# An antibody Fv against a glutaredoxin domain

The binder covers a surface with an exposed polar helix, glycine-rich loops that offer backbone for hydrogen bonding, and a partly hydrophobic patch where a strand meets another helix. The target is a glutaredoxin domain-containing protein from commelinids.

Target: MGAAALSIDGAEEAPEERVGRLIQENPAVIFSRRGCCMSHVMKRLLAAVGAHPAAIELEEADEEKAAAAAGGGGLPTLFVGGVAVGGLEGLVGLHLRDHLVPMLREAGALRS

Starting design: VH: QVQLVQSGAEVKKPGSSVKVSCKASGYTYTSYYFSWVRQAPGQGLEWMGRINPYRGNTNYAQKFQGRVTITADKSTSTAYMELSSLRSEDTAVYYCARGLGPSPTMGGLAYWGQGTTVTVSS VL: QSVLTQPPSASGTPGQRVTISCSGSSSNDDGPFVNWYQQLPGTAPKLLIYDDDERPRGVPDRFSGSKSGTSASLAISGLQSEDEADYYCAALDLSRLRLVFGGGIKLTVL

Modelled complex:
């Protein structure tokens, strides 16, 4: 809906460039399909450790490009400091290995 | 076509600083991380750090923490690397590079500048 | 402080298959993607393999990558004299978000 409004260069932004810009704009960002409830679970886990990711519901045309940016993984997918974490399983895995909080801190996704 | 064009060679004295520029073209500058890599004569590649040119935040290699400052100017699509307190061991070719994709974990560094030779001698 | 270890040199003869290794430090399982770079003398590095086993456009299919655990390999089949170069592996330290290069390996074609 707001993809054209997000470009300051005046041209219609390609889906890959839009995904890249959103990754660059946000220390943590979740891309999901419309109506995805798994993304809400991921947001709640991140909130529990003090992180508040941007949550982006993708248009169908952009879904394939976002999945490609995540290395071919499906949606939803989380990026932290530009690094693809994957879905809920990837997020939980990082947390169980004590990597999530350090990664969030390094990316600037944790409040002071 | 993605192009990265670096500033010219520098000769510096120990204790001084050097600032190398890298002008990017052919893509949306703020959509990709931007990295600096150096190589001393006869030595391997050393990653120095990267910058998110939209937010301006950086990640530096531990070896250079405290001496390196990477900046980006969105209006000119130009990144800068400044290395302070130069020593003879900092004599190297300094490269800028952009990833294949927007994520620094995926795609590797696909586009490289031509390199800038910095010589530190007394 | 992640470390990627490569042997300092390797050699092969034209037409043969050579495998170049890269071993990670004691990082966690599911280690990060490994990328490979070729550097010919006097030139900037060239991305040869990304994300463990993917080839960028223009890289011949005789170059292939693989990874098992914390160890990665670059294989070159049909070795040619033009393959004589330095080869570097690289990977991201996920917890610190820092890229690490291996020390490099000089490949000699005999």
């Amino acid at each position: 809906m707001g993809a054209a409004a997000l470009s300051i260069d005046g041209a219609e932004e390609a889906p890959e460039e839009r995904v890249g810009r959103l990754i660059q704009e946000n220390p943590a960002v979740i891309f999901s399909r419309r109506g995805c409830c798994m993304s809400h679970v991921m947001k709640r886990l991140l909130a529990a450790v003090g992180a508040h990711p941007a949550a982006i519901e993708l248009e169908e045309a952009d879904e394939e490009k976002a999945a490609a940016a995540a290395g071919g993984g499906g949606l939803p997918t989380l990026f932290v400091g530009g690094v693809a974490v994957g879905g809920l399983e990837g997020l939980v895995g990082l947390h169980l290995r004590d990597h999530l909080v350090p990664m969030l801190r390094e990316a600037g996704a944790l409040r002071s | 076509q993605v192009q990265l064009v670096q500033s010219g060679a520098e000769v510096k004295k120990p204790g001084s600083s050097v600032k190398v520029s890298c002008k990017a073209s052919g893509y949306t500058y703020t959509s990709y991380y931007f990295s600096w890599v150096r190589q001393a004569p006869g030595q391997g590649l050393e990653w120095m750090g990267r910058i998110n040119p939209y937010r301006g935040n950086t990640n530096y290699a531990q070896k250079f923490q405290g001496r390196v400052t990477i900046t980006a100017d969105k209006s000119t699509s130009t990144a800068y690397m400044e290395l302070s307190s130069l020593r003879s061991e900092d004599t190297a070719v300094y490269y800028c590079a952009r990833g294949l994709g927007p994520s620094p974990t995926m795609g590797g560094l696909a586009y490289w500048g031509q390199g800038t030779t910095v010589t530190v001698s007394s | 402080q992640s470390v990627l270890t490569q042997p300092p040199s390797a050699s092969g003869t034209p037409g043969q298959r050579v495998t170049i290794s890269c071993s990670g430090s004691s990082s966690n399982d599911d280690g990060p993607f490994v990328n490979w770079y070729q550097q010919l003398p006097g030139t900037a590095p060239k991305l040869l393999i990304y994300d463990d086993d993917e080839r960028p456009r223009g890289v011949p299919d005789r170059f292939s990558g693989s990874k098992s655990g914390t160890s990665a390999s670059l294989a070159i089949s049909g070795l040619q004299s033009e393959d004589e170069a330095d080869y570097y592996c690289a990977a991201l330290d996920l917890s610190r978000l820092r890229l690490v290069f291996g020390g490099g390996i000089k490949l000699t074609v005999l």

All structures and changes in binding here are predictions, not measurements. Numbering is sequential along each chain, with no antibody scheme. Each round mutates the parent sequence, meaning the best design so far.

## CDR-L3 and the hydrophobic patch

Q: Light-chain Ser95 only grazes target Pro102, Met103 and Glu106. Is it true that S95P would leave binding unaffected?

A: No, predicted binding rises, and S95P is kept. Pro95 rests against target His99, Pro102 and Met103, and light-chain Leu94 also reaches that methionine. The ring probably adds nonpolar contact while steadying the loop.

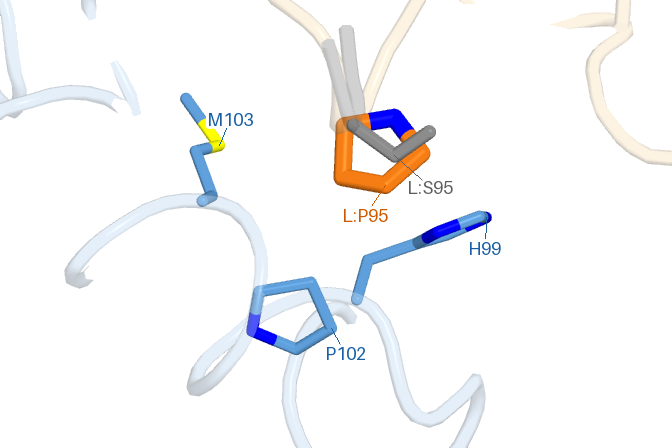
Light-chain S95P, with the old side chain gray, the new one orange, and target His99, Pro102 and Met103 blue. Dashes in these pictures mark polar contacts in a single prediction; some don't hold up in repeat predictions, and the text doesn't count them.

## The heavy chain around the polar helix

Q: Heavy-chain Ser31 touches target Gly20 and Glu17, hydrogen-bonding to the latter's backbone. Heavy-chain Tyr33 meets target Gln24 and bonds to the Gly81 and Gly82 backbone. Could S31T+Y33F give a tighter hold?

A: No, the modelled hold stays similar, and the parent sequence stands. Those hydrogen bonds disappear, but Thr31 reaches target Arg21, and heavy-chain Pro102 meets target Ile23 and Ala69. Added packing may offset the loss.

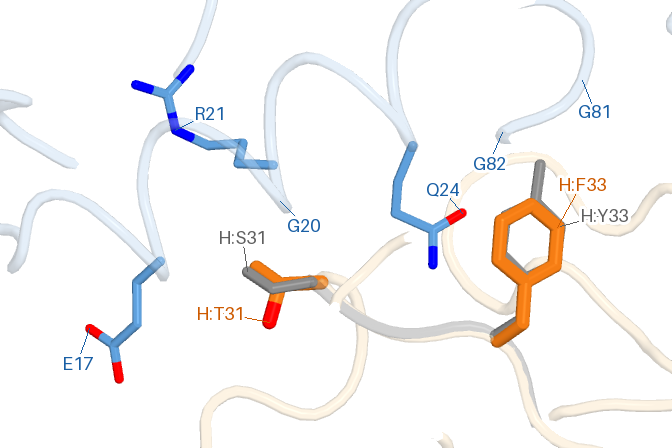
Heavy-chain S31T+Y33F with target Glu17, Gly20, Arg21, Gln24, Gly81 and Gly82.

Q: Heavy-chain Arg55 lies across target Gln24, Glu25 and Pro27. Where does R55N stand relative to the parent sequence?

A: Far behind in predicted binding, so it is dropped. The variant cannot be placed reliably on the target. Asparagine plausibly lacks the reach and positive charge that suit this acidic spot.

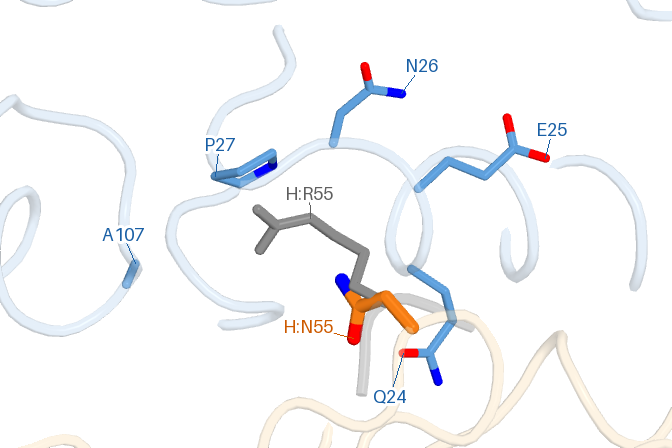
Heavy-chain R55N with target Gln24, Glu25 and Pro27.

Q: Heavy-chain Ser31 contacts target Glu17 and Gly20, while neighboring Tyr32 hydrogen-bonds to target Glu16 and, through its own backbone, Gln24. With S31N+Y32F, is binding tightened or loosened?

A: Loosened, the prediction suggests, and neither mutation stays. Asn31 retains the bond to target Glu17 and adds one to Gln24, but Phe32 loses the tyrosine's bonds, and heavy-chain Thr28 loses some contact with target Glu17. The missing hydroxyl may matter, though either mutation could be responsible.

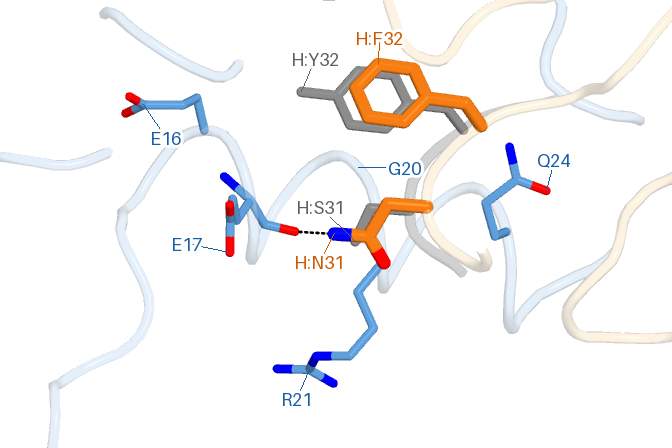
Heavy-chain S31N+Y32F with target Glu16, Glu17, Gly20, Arg21 and Gln24.

Q: Heavy-chain Asn52 hydrogen-bonds to the side chain and backbone of target Gln24, and heavy-chain Ser103 to the backbone of target Gly82. Does N52Q+S103W give the target a stronger partner?

A: No, a far weaker one is predicted, and it is discarded. No dependable bound structure emerges. Longer glutamine might misalign the bonds, or tryptophan might not fit; this round cannot separate the two.

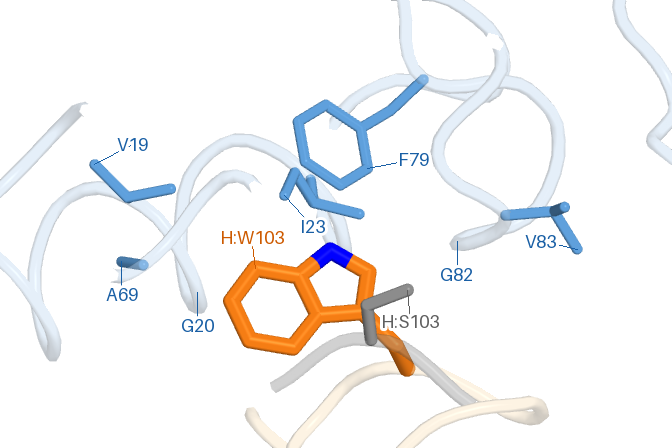
Heavy-chain S103W with target Ile23, Ala69, Phe79 and Gly82.

Q: Heavy-chain Tyr54 leans on target Gln24 and Glu25. Is it true that Y54D would leave binding unchanged?

A: No, computed binding drops sharply, so tyrosine stays. The new contacts are uncertain, but aspartate removes a broad ring and probably brings a repelling charge near target Glu25.

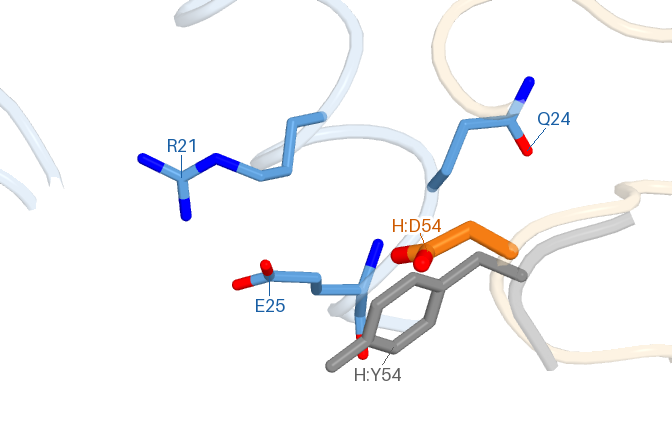
Heavy-chain Y54D, laid onto the earlier design's pose, with target Arg21, Gln24 and Glu25.

## The interface rim and center

Q: Light-chain Glu54, in CDR-L2, has no lasting target contact. Could E54K give the binder a tighter hold?

A: Yes, a tighter hold is predicted, and E54K is carried forward. Lys54 merely brushes target Gly71, while heavy-chain Tyr32 gains packing against target Glu16. These contacts explain little; longer-range electrostatics may contribute.

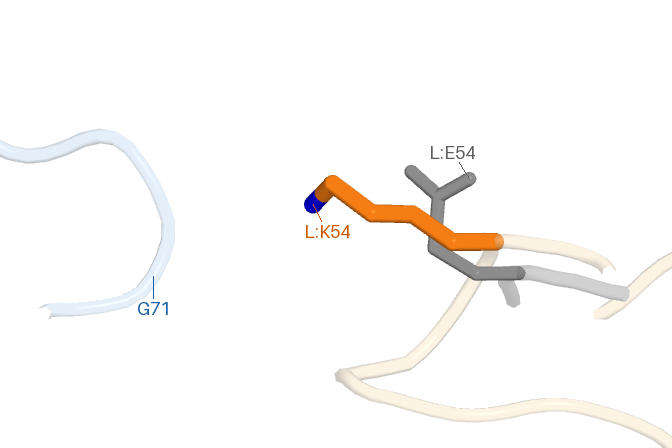
Light-chain E54K with target Gly71.

Q: Heavy-chain Pro102, in CDR-H3, sits against target Glu16 and Gly20. Where does P102L stand against the parent sequence?

A: Level with it in the prediction, so proline remains. Leucine touches target Glu16, Val19 and Ala69, but heavy-chain Thr28 and Ser31 lose packing along the helix. Gains and losses seem to cancel.

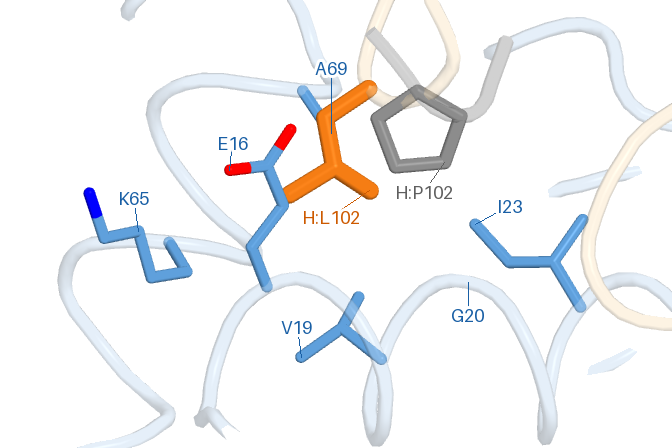
Heavy-chain P102L with target Glu16, Val19, Gly20 and Ala69.

Q: Heavy-chain Arg50, in CDR-H2, just skims target Gly81. With R50P, is binding tightened or loosened?

A: Greatly loosened, as modelled, and R50P is rejected. Proline makes no steady contact, and heavy-chain Tyr32 and Tyr33 lose hydrogen bonds to target Gln24 and Gly82, respectively. Proline restricts the backbone, so it may distort the support for neighboring loops.

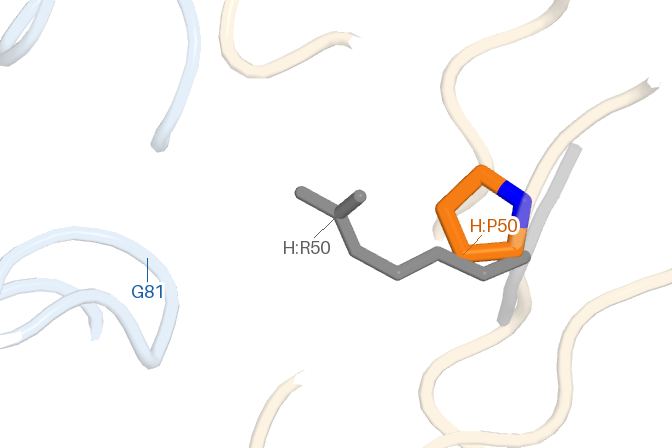
Heavy-chain R50P with target Gly81.

Q: Heavy-chain Arg55 still spans target Gln24, Glu25 and Pro27. With light-chain Lys54 now present, does R55N make a stronger partner?

A: No, a far weaker one is again computed, and arginine stays. Asn55 scarcely reaches target Gln24, supporting the idea that it is too short to cover this surface.

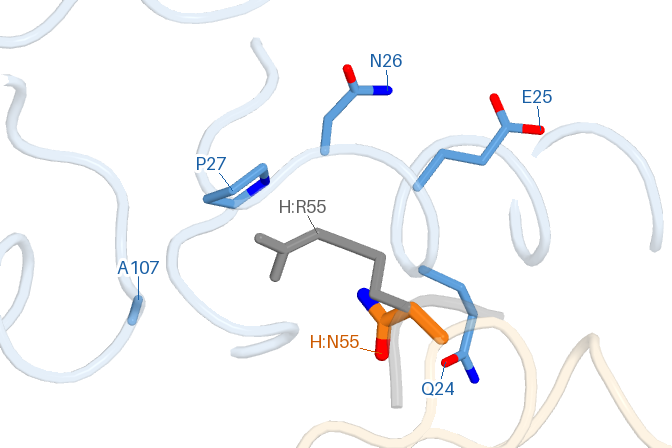
Heavy-chain R55N with target Gln24, Glu25, Asn26 and Pro27.

Q: Heavy-chain Ser31 meets target Glu17 and Gly20, and light-chain Pro95 meets target His99, Pro102 and Met103. Would S31R+P95N leave binding unaffected?

A: No, predicted binding falls steeply, and both are dropped. Arg31 forms a salt bridge with target Glu13 but sits beside the like charge of target Arg21, and nearby CDR-H1 hydrogen bonds vanish. Asn95 trades proline's packing for a hydrogen bond to target His99. Repulsion, lost packing or both could be at work.

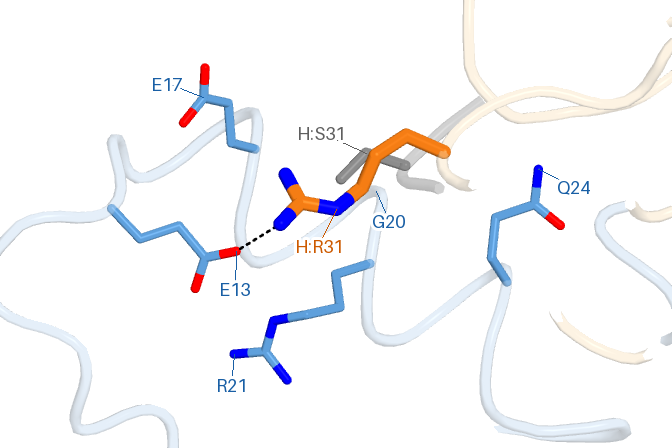
Heavy-chain S31R with target Glu13, Glu17 and Arg21.

Q: Heavy-chain Tyr33 touches target Gln24 and bonds to the Gly81 and Gly82 backbone, while heavy-chain Met106 rests on target Ala70 and Ala84. Could Y33H+M106P tighten the hold?

A: Yes, the modelled hold is tighter, and both join the parent sequence. His33 hardly contacts target Gln24, while Pro106 keeps both alanine contacts and adds target Gly71. Heavy-chain Tyr54, Pro102 and Pro104 gain packing on target Arg21, Ile23 and Val83, respectively. A stiffer CDR-H3 may seat better, but neither mutation can take sole credit.

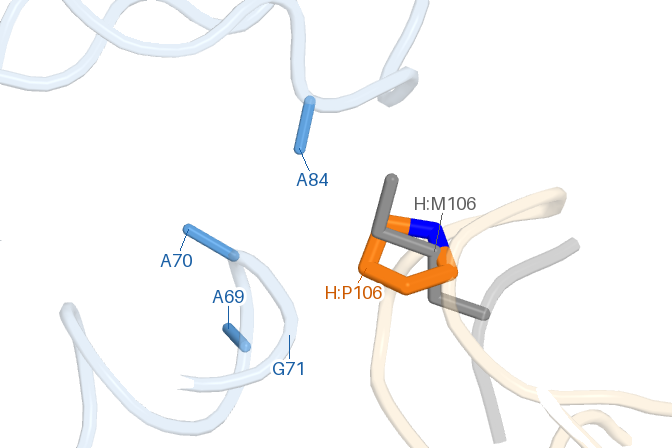
Heavy-chain M106P with target Ala70, Gly71 and Ala84.

Q: Heavy-chain Pro102 now touches target Gly20, Ile23 and Ala69. Light-chain Leu97 nestles among target Val83, Met103, Glu106 and Ala107. Where does P102L+L97I stand relative to the parent sequence?

A: Behind it in predicted binding, so neither is kept. Leu102 packs only against target Glu16, and Ile97 loses target Val83. Isoleucine's earlier branching may fit poorly, since P102L alone was neutral, although that was in a different parent sequence.

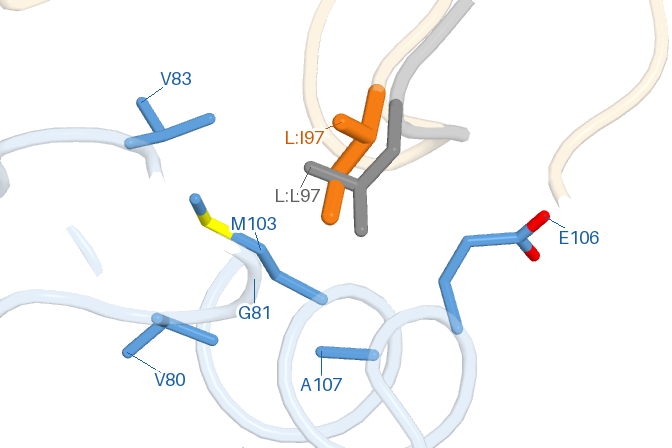
Light-chain L97I with target Val83, Met103, Glu106 and Ala107.

## CDR-H2 and CDR-H3 at the helix ends

Q: Heavy-chain Arg55 covers target Gln24, Glu25 and Pro27. With R55W, is binding tightened or loosened?

A: Much loosened, by the prediction, and R55W is set aside. Tryptophan bonds to the backbone of target Gln24 and Glu25 but packs against Glu25 alone. The new bonds apparently cannot replace arginine's fit and charge.

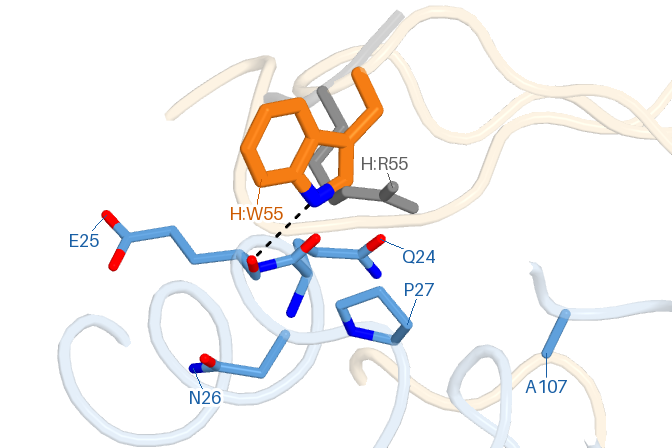
Heavy-chain R55W with target Gln24, Glu25 and Pro27.

Q: Starting from those same arginine contacts, does heavy-chain R55Y give the target a stronger partner?

A: No, a far weaker one is expected, so the parent sequence stands. Tyrosine bonds to the target Glu25 backbone and covers Glu25, Asn26 and Pro27. Like asparagine and tryptophan, it gives up both positive charge and packing on target Gln24. Either could matter, though arginine shows no salt bridge.

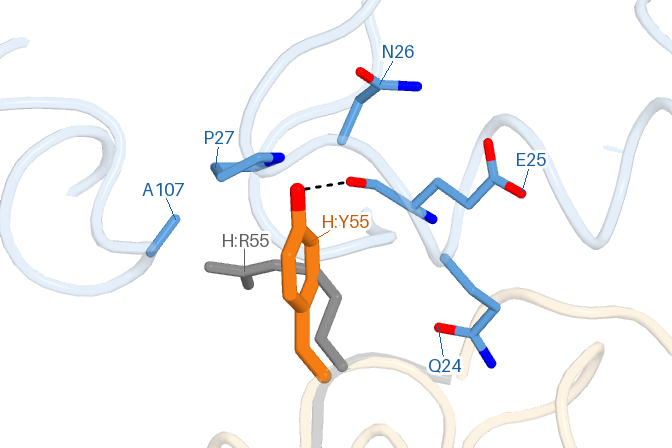
Heavy-chain R55Y with target Gln24, Glu25, Asn26 and Pro27.

Q: Heavy-chain Asn57 has no stable target contact, and heavy-chain Pro106 touches target Ala70, Gly71 and Ala84. Is it true that N57Y+P106T would leave binding unaffected?

A: No, computed binding rises, and both are kept. Tyr57 hydrogen-bonds to the backbone of target Glu106 and Gly108 and lies against Ala107 and Gly108. Thr106 retains only target Gly71. Tyrosine's longer reach is a plausible cause, but neither mutation is tested alone.

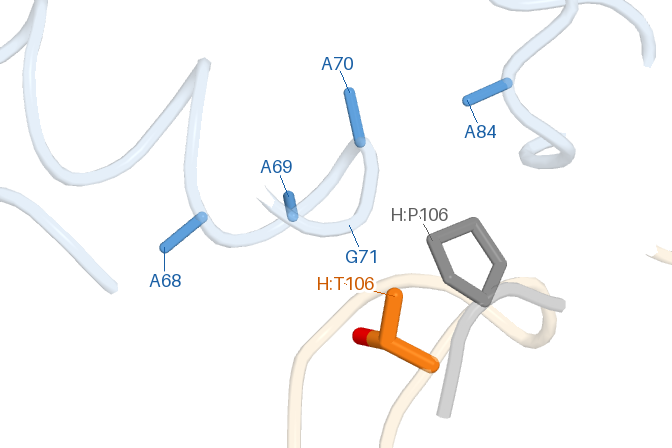
Heavy-chain P106T with target Ala70, Gly71 and Ala84.

## The whole interface

The best design carries light-chain E54K+S95P and heavy-chain Y33H+N57Y+M106T relative to the start. It is predicted to bind far better, with a confidently modelled interface.

Final design: VH: QVQLVQSGAEVKKPGSSVKVSCKASGYTYTSYHFSWVRQAPGQGLEWMGRINPYRGYTNYAQKFQGRVTITADKSTSTAYMELSSLRSEDTAVYYCARGLGPSPTTGGLAYWGQGTTVTVSS VL: QSVLTQPPSASGTPGQRVTISCSGSSSNDDGPFVNWYQQLPGTAPKLLIYDDDKRPRGVPDRFSGSKSGTSASLAISGLQSEDEADYYCAALDLPRLRLVFGGGIKLTVL

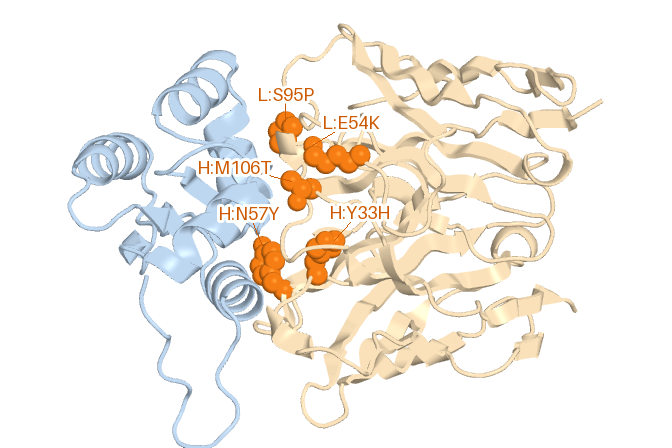
The final complex, with the target pale blue, the binder pale orange and side chains that differ from the start as orange spheres.

Along the polar helix, the predictions favor hydrogen-bonding side chains at heavy-chain Thr28, Ser31, Tyr32 and Asn52, an aromatic ring at Tyr54, and long, positive Arg55. Heavy-chain Tyr57 extends the interface, while compact CDR-H3 residues lie close around target Gly82 and Val83. The hydrophobic patch suits nonpolar light-chain Leu92, Leu94, Pro95 and Leu97, and the rim prefers lysine to glutamate at light-chain position 54.

The predictions argue against replacing heavy-chain Arg55, or placing aspartate at heavy-chain position 54 or proline at 50. Enlarging heavy-chain Ser31, Asn52 or Ser103 looks risky too, though that evidence comes only from paired mutations. A new hydrogen bond often fails to help when it costs existing packing.